Refining a Two-Helix Minibinder Against an RNase III Domain Protein

A protein surface that mixes charged side chains, exposed backbone and small nonpolar patches poses a problem of balance. Polar groups give up water when a binder covers them and need new partners in return, while nonpolar groups need a close fit. This was the problem at a site on an RNase III domain-containing protein from Rhodotorula, addressed here with a 63-residue minibinder. All structures and binding effects were computed from modelled interfaces, and none was measured.

Target sequence: MDIEERLKALRNKAPSLHFYSHLAKGLATTALTHSSLSATHNNTELARLGEAVSRAVATKALYLAPGPHTGSEYNSLALAFSTKALSPIARDIELDKVLRVGRGTSHVSDEMVSRALVALLGALELASGPDALLTALKELGILKLPEARDDLSDGVHRFSVDGGEVRVEPL

Starting binder: SDAKDLTPEEKEARKKEINKEWDKVDDYDEEIERKSNGPTREDAIKLENMVAKARSKQAKLFR

Target residues are labelled as such throughout, and all others belong to the binder. In the starting model, the binder's first helix lay against target Arg11, Pro15 and His18, its second ran from target Tyr20 past Ser128 and Ala132, and its tail reached target Glu139 and Glu147. Each round was built on and compared with the current lead, which at first was this starting design.

Round 1 combined Lys11→Tyr and Arg55→Phe, and the predicted effect was to weaken binding greatly. No reliable pose emerged. Lys11 had no steady contact, but Arg55, on the second helix, had hydrogen-bonded to target Ser128 and the backbone of target His18 while resting against target Ala132. Phenylalanine cannot make those bonds, so it was the likelier cause.

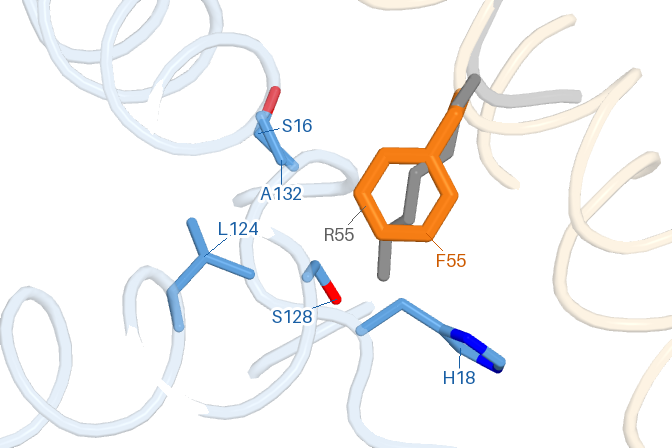
Arg55→Phe laid onto the earlier pose near target His18, Ser128 and Ala132, with the old side chain gray, the new one orange and target residues blue. Here and below, any dashes link polar atoms that lie close in one sampled model; the description keeps to bonds found in a majority of the models.

Round 2 tried Asp2→Glu with Glu48→Met. Per the model, the pair probably impaired recognition severely, leaving the binder without a dependable placement. Asp2 had no lasting contact, whereas Glu48, on the second helix, had hydrogen-bonded to target Tyr20. Methionine is a poor partner for a tyrosine hydroxyl, although the two swaps were not separated.

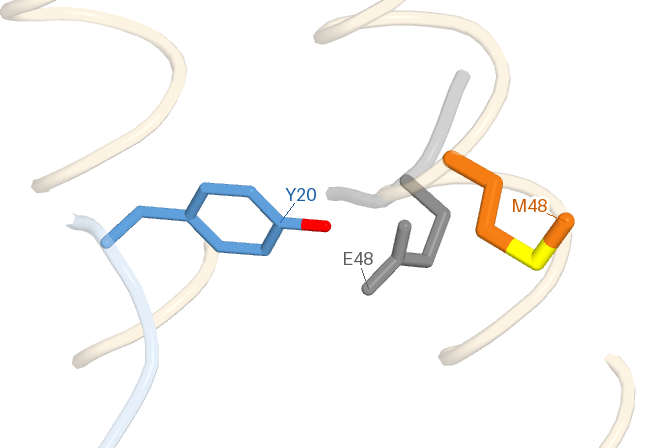
Glu48→Met beside target Tyr20.

In round 3, Asp26→Gln and Ala59→Tyr were predicted to reduce affinity sharply, and the complex could not be modelled with confidence. Asp26, on the first helix, had formed a salt bridge with target Arg11 and a hydrogen bond with target His18. Ala59, on the second, had only grazed target Thr135. Either losing the charge or adding a bulky ring could have done the damage.

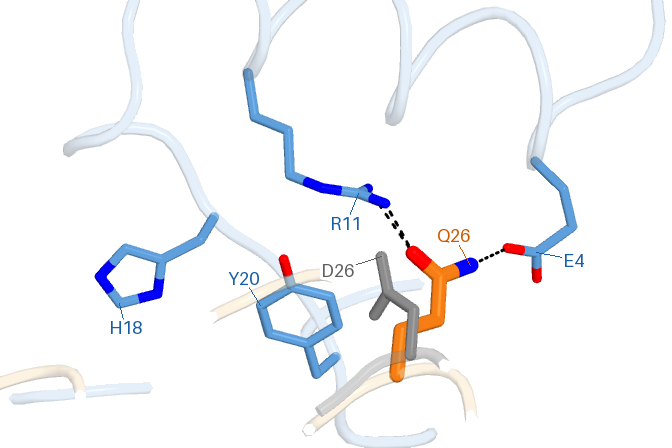
Asp26→Gln with target Arg11, His18 and Tyr20.

In round 4, the binder carrying Asn19→Asp and Arg55→Met showed a large loss of predicted affinity and no settled pose. Asn19, on the first helix, had touched target Arg11 and Pro15 and hydrogen-bonded to Arg11 and the backbone of target Asn12. Aspartate lacks the amide's hydrogen-bond donor, and methionine keeps much of arginine's reach without its polar tip, so both swaps were suspects.

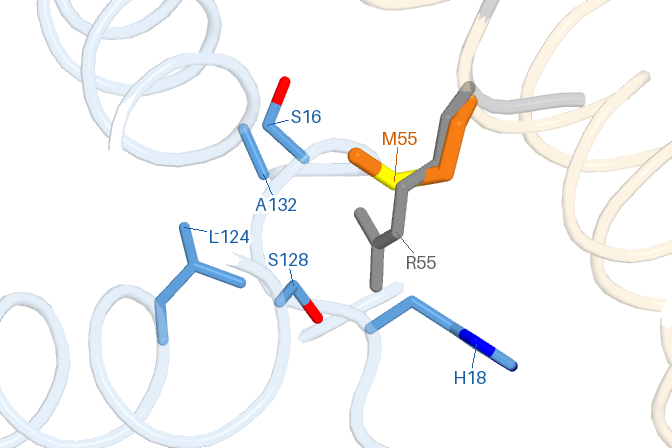
Arg55→Met laid onto the earlier pose near target His18, Ser128 and Ala132.

Round 5 paired Asn19→Asp with Arg63→Gln, and this binder was expected to bind far less strongly. Again no trustworthy pose appeared. Arg63, at the tail, had formed a salt bridge with target Glu147, but the swap shared with the previous round was Asn19→Asp. An acid near target Arg11 looks attractive on paper, yet it may be a poor exchange for an amide that also bonds to backbone.

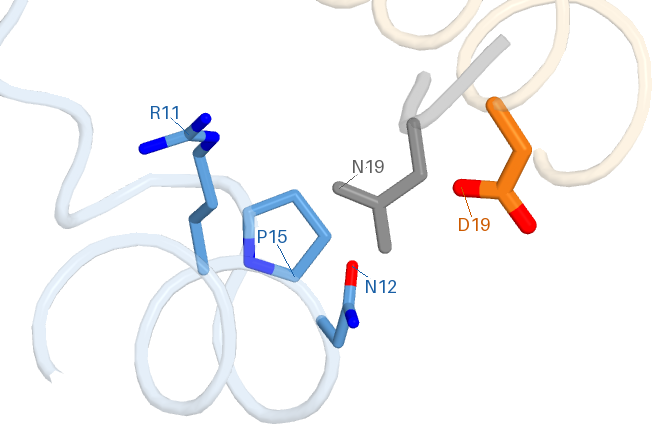
Asn19→Asp with target Arg11, Asn12 and Pro15.

Round 6 introduced Gln58→Leu and Phe62→Leu, whose computed effect was to leave binding about as it was. On the second helix, Leu58 gave up glutamine's hydrogen bond to the backbone of target Pro15 and instead nestled against target Pro15, Ser16 and Thr135. Leu62 kept the tail's contact with target Glu139 and added Thr135. Lys15 traded its bond to the backbone of target Lys13 for a salt bridge with target Glu139. Gains and losses apparently balanced, and the current lead stayed.

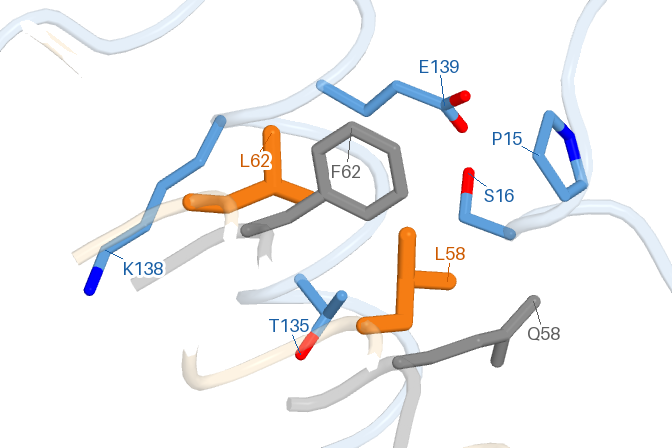
Gln58→Leu and Phe62→Leu with target Pro15, Ser16, Thr135 and Glu139.

Round 7 made the swaps Lys24→Glu and Ala54→Ile, which according to the model probably enhanced recognition. Neither position, on the first and second helix respectively, held a steady target contact before or after. Elsewhere, Lys15 gained a salt bridge with target Glu139, and Asn19 a backbone hydrogen bond with target Arg11. The benefit may have been indirect, through how the helices sat. Both swaps entered the current lead.

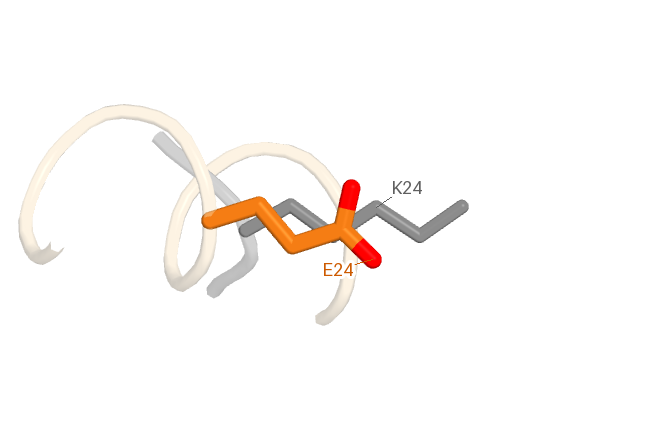
Lys24→Glu, with no target residue close enough to be drawn.

In round 8, Val25→Asn and Ala59→Gln were predicted to lower affinity steeply, with no convincing pose. Val25, on the first helix, had only brushed target His18, as Ala59 had brushed target Thr135, so lost contacts explained little. Asparagine may have unsettled its helix, or glutamine may have needed more room than alanine's place offered.

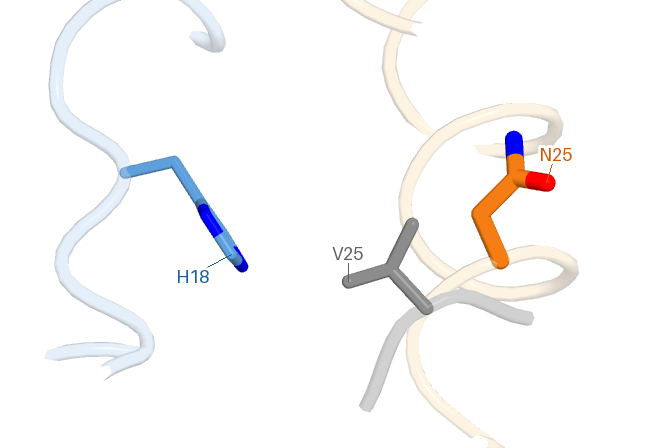
Val25→Asn laid onto the earlier pose beside target His18.

In round 9, the binder with Glu33→Ala and Asn37→Ser showed a gain in predicted affinity. These positions, late in the first helix and in the following loop, had no steady target contact in either form. The new contact was remote from them, between Lys4 and target Glu147, and did not readily explain the result. Both swaps were carried forward.

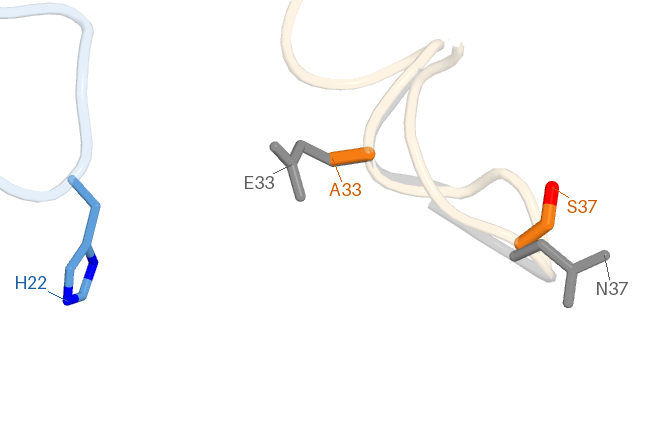
Glu33→Ala and Asn37→Ser with target His22.

With Arg55→Gly and Gln58→Ala, the binder of round 10 was expected to bind much less strongly. In the current lead, Arg55 bonded to target Ser128 and the backbone of target Ser16 and His18, and glycine retained none of this. Ala58 lost glutamine's contacts with target Pro15 and Ser16, merely skimming target Thr135, and the salt bridge from Lys15 to target Glu139 also went. Trimming both side chains seemed to strip the second helix of much of its grip.

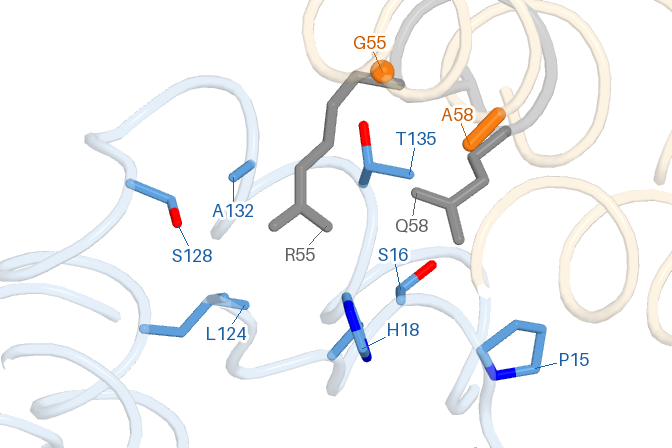
Arg55→Gly and Gln58→Ala with target Pro15, Ser16, His18, Ser128 and Thr135.

Round 11 tested Ile18→Met and Arg55→Gln, and the modelled effect was to weaken binding greatly. Met18, on the first helix, lay against target Pro15 just as isoleucine had. Gln55, however, scarcely reached target Ser128 and made none of arginine's hydrogen bonds, while Gln58 lost its contact with target Ser16. Polarity alone appeared insufficient at position 55, where arginine's length and spread of donors could link separate stretches of the target.

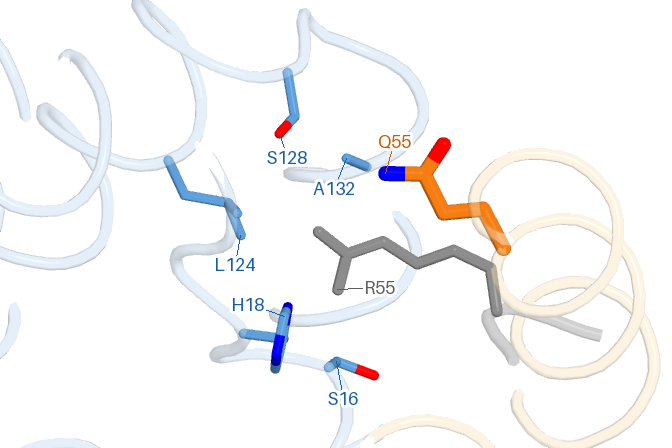
Arg55→Gln with target Ser16, His18, Ser128 and Ala132.

Round 12 applied Gln58→Leu alone, and per the model it probably improved recognition. Leucine sat against target Pro15, giving up the backbone hydrogen bond and the contact with target Ser16. Ile18 also loosened from target Pro15, and Phe62 from target Thr135. Although contacts were lost, a nonpolar side chain may suit the proline ring better than an amide that must shed water. The neutral result in round 6 could have reflected the accompanying Phe62→Leu or the different background. Leu58 joined the current lead.

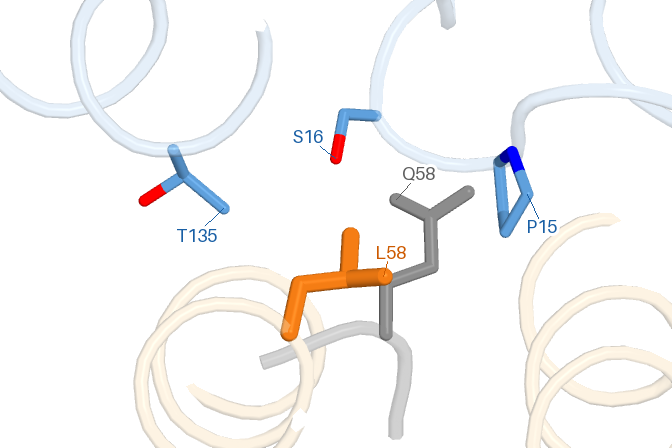
Gln58→Leu with target Pro15, Ser16 and Thr135.

In round 13, Glu48→Lys and Arg63→Gln were predicted to roughly preserve affinity, and neither was kept. By this stage Glu48 had no steady bond to target Tyr20, and lysine made none either. Position 63 only grazed target Lys138 with either side chain. Charges that lacked a firm partner seemed cheap to change.

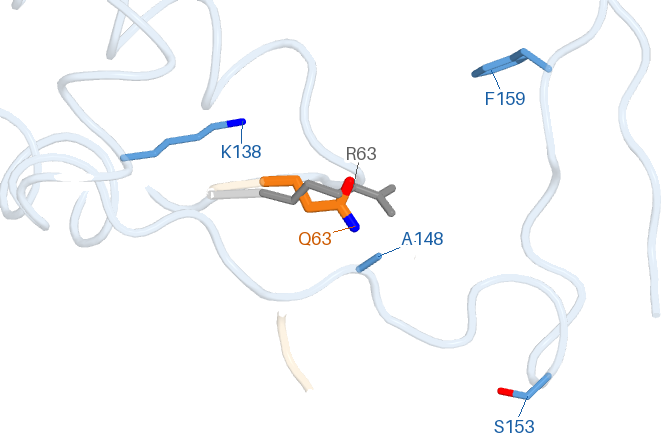
Arg63→Gln with target Lys138, Ala148, Ser153 and Phe159.

In round 14, the binder bearing Trp22→Thr and Leu58→Asn showed a severe loss of predicted affinity and could not be placed reliably. Trp22, on the first helix, had spread across target Arg11, Pro15 and His18 and hydrogen-bonded to the backbone of Pro15. Threonine is too small to cover that surface, and asparagine made the neighboring leucine site polar. Together they probably removed much of the nonpolar cover over the target's proline.

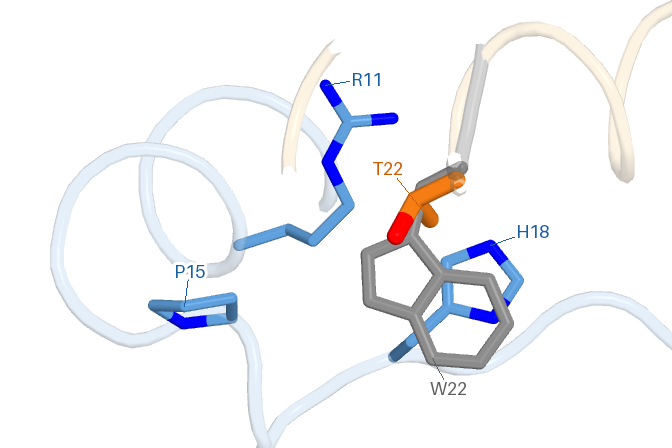
Trp22→Thr laid onto the earlier pose with target Arg11, Pro15 and His18.

Given Lys15→Leu and Leu58→Phe in round 15, the binder was expected to bind far more weakly, and no credible pose was found. Lys15, on the first helix, had lain along target Pro15 while bonding to target Glu139 and the backbone of target Lys13. Leucine could mimic only the nonpolar part of that role. Phenylalanine may also have been too large for the space at position 58.

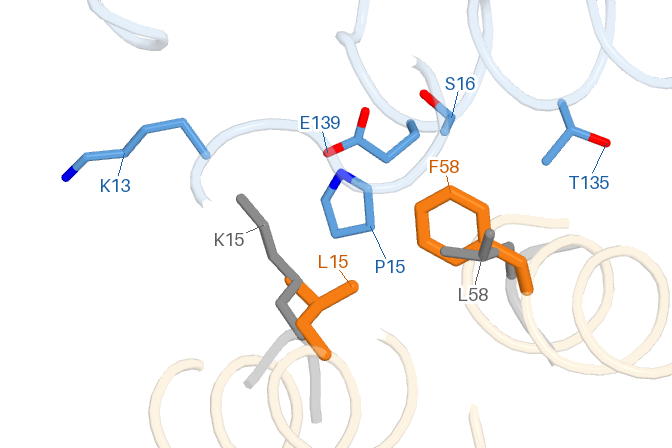
Leu58→Phe and Lys15→Leu with target Lys13, Pro15, Ser16, Thr135 and Glu139.

Round 16 isolated Arg63→Gln, whose predicted effect was to leave binding essentially unchanged. Both side chains made only glancing contact with target Lys138, and Lys4 lost its hold on target Glu147 at no evident cost. The swap was not kept, but its mildness here added to the suspicion that Asn19→Asp had driven the loss in round 5.

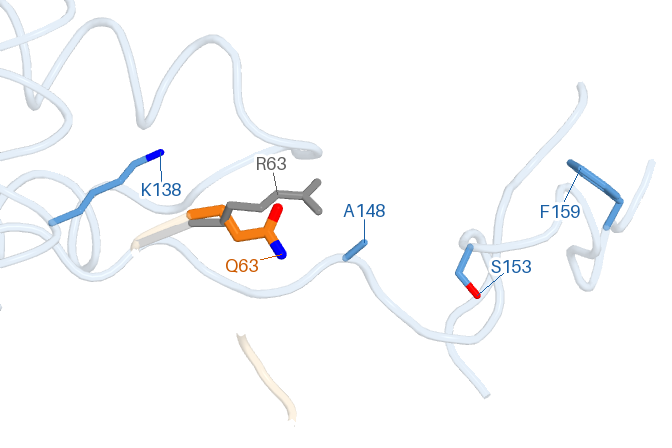
Arg63→Gln with target Lys138 and Phe159.

Round 17 combined Ile18→Val and Asp26→Ala, which in the model probably impaired recognition badly. Val18 made fuller contact with target Pro15 than isoleucine had, but Ala26 lost both the salt bridge to target Arg11 and the hydrogen bond to target His18. Close contacts also lapsed between Asn19 and target Arg11, Leu47 and target Tyr20, and Lys4 and target Glu147. Read with round 3, this suggested that the carboxylate of Asp26 helped seat the whole binder.

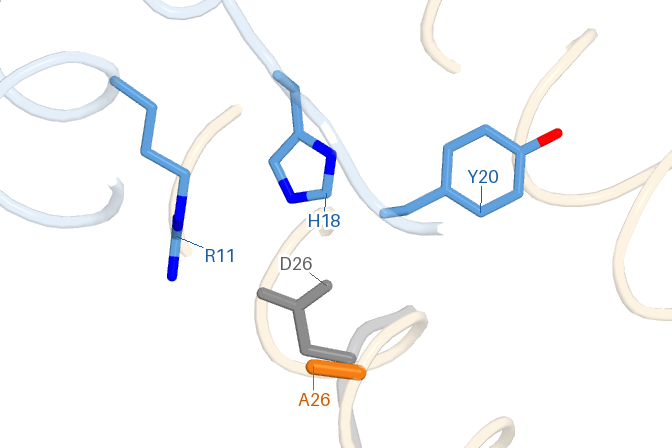
Asp26→Ala with target Arg11, His18 and Tyr20.

In round 18, Asp23→Pro and Ala59→Phe were predicted to cut affinity drastically, leaving the pose unresolved. Proline removed the salt bridge from Asp23 to target Arg11 and, having no backbone NH, was liable to disrupt the first helix. Phenylalanine again enlarged position 59 beside target Thr135. Each larger residue tried there had fared badly, though always alongside another plausible culprit.

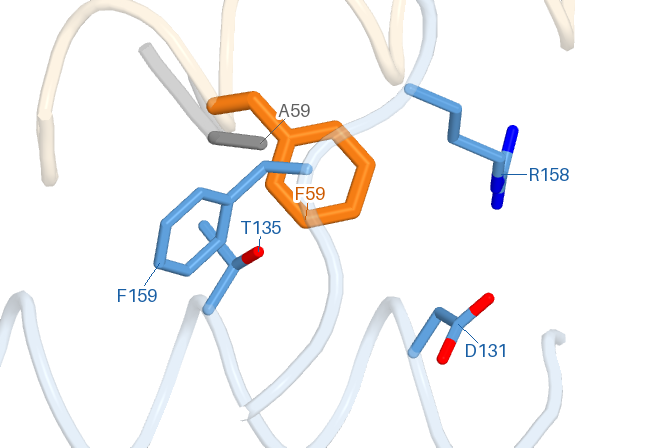
Ala59→Phe laid onto the earlier pose near target Asp131, Thr135, Arg158 and Phe159.

In round 19, the binder carrying Arg55→Glu and Phe62→Tyr showed a loss of predicted affinity, though a milder one than earlier swaps of Arg55 had accompanied. Glu55 touched and hydrogen-bonded to target His18 but lost target Ser16, Ser128 and Ala132, so it may have offered a partial substitute. Tyr62 stayed on target Glu139 and shifted from target Lys138 to Thr135. Ile18 regained target Pro15, while Lys4 let go of target Glu147 and Asn19 lost its hydrogen bond to target Arg11. The current lead stood.

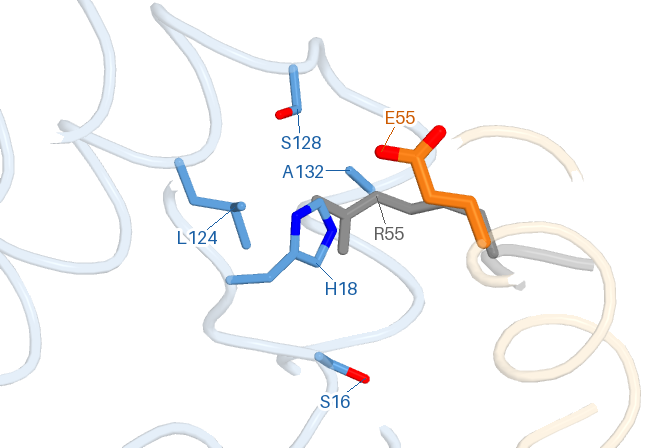
Arg55→Glu with target Ser16, His18, Ser128 and Ala132.

The best design overall was the one from round 12, carrying Lys24→Glu, Glu33→Ala, Asn37→Ser, Ala54→Ile and Gln58→Leu. It was predicted to bind far better than the start, with a confidently modelled interface.

Final binder: SDAKDLTPEEKEARKKEINKEWDEVDDYDEEIARKSSGPTREDAIKLENMVAKIRSKLAKLFR

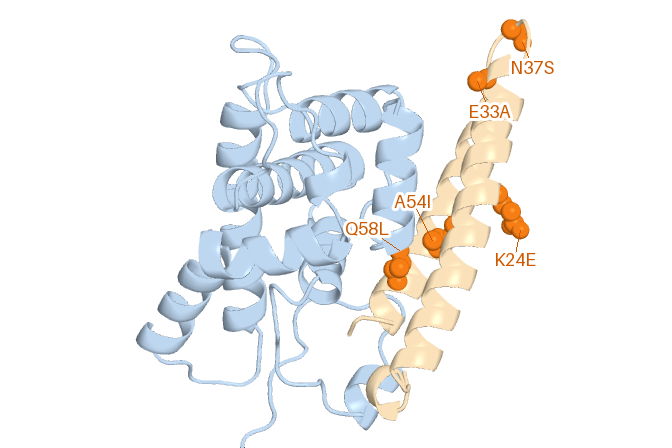
The whole final complex, with the target pale blue, the binder pale orange and the side chains that differ from the start as orange spheres.

For this target, the predictions favored surrounding target Pro15 with a large aromatic donor at Trp22, a medium nonpolar side chain at Leu58, and Lys15, whose charge also reached target Glu139. They favored acids at Asp23 and Asp26 facing target Arg11, with a neutral amide at Asn19 and the long, branched donor of Arg55 joining the backbone of target Ser16 and His18 to Ser128. Leu47 and Val51 supplied nonpolar cover for target Tyr20, and Phe62 lay on target Lys138 and Glu139. Position 63 tolerated losing its charge, and some gains came from outside the contact surface.

The predictions argued against replacing Arg55, neutralizing Asp26, making position 19 acidic, shrinking Trp22, enlarging Ala59 or putting proline in the first helix. Since these swaps were all made in pairs, each warning remained an inference from the pattern of results.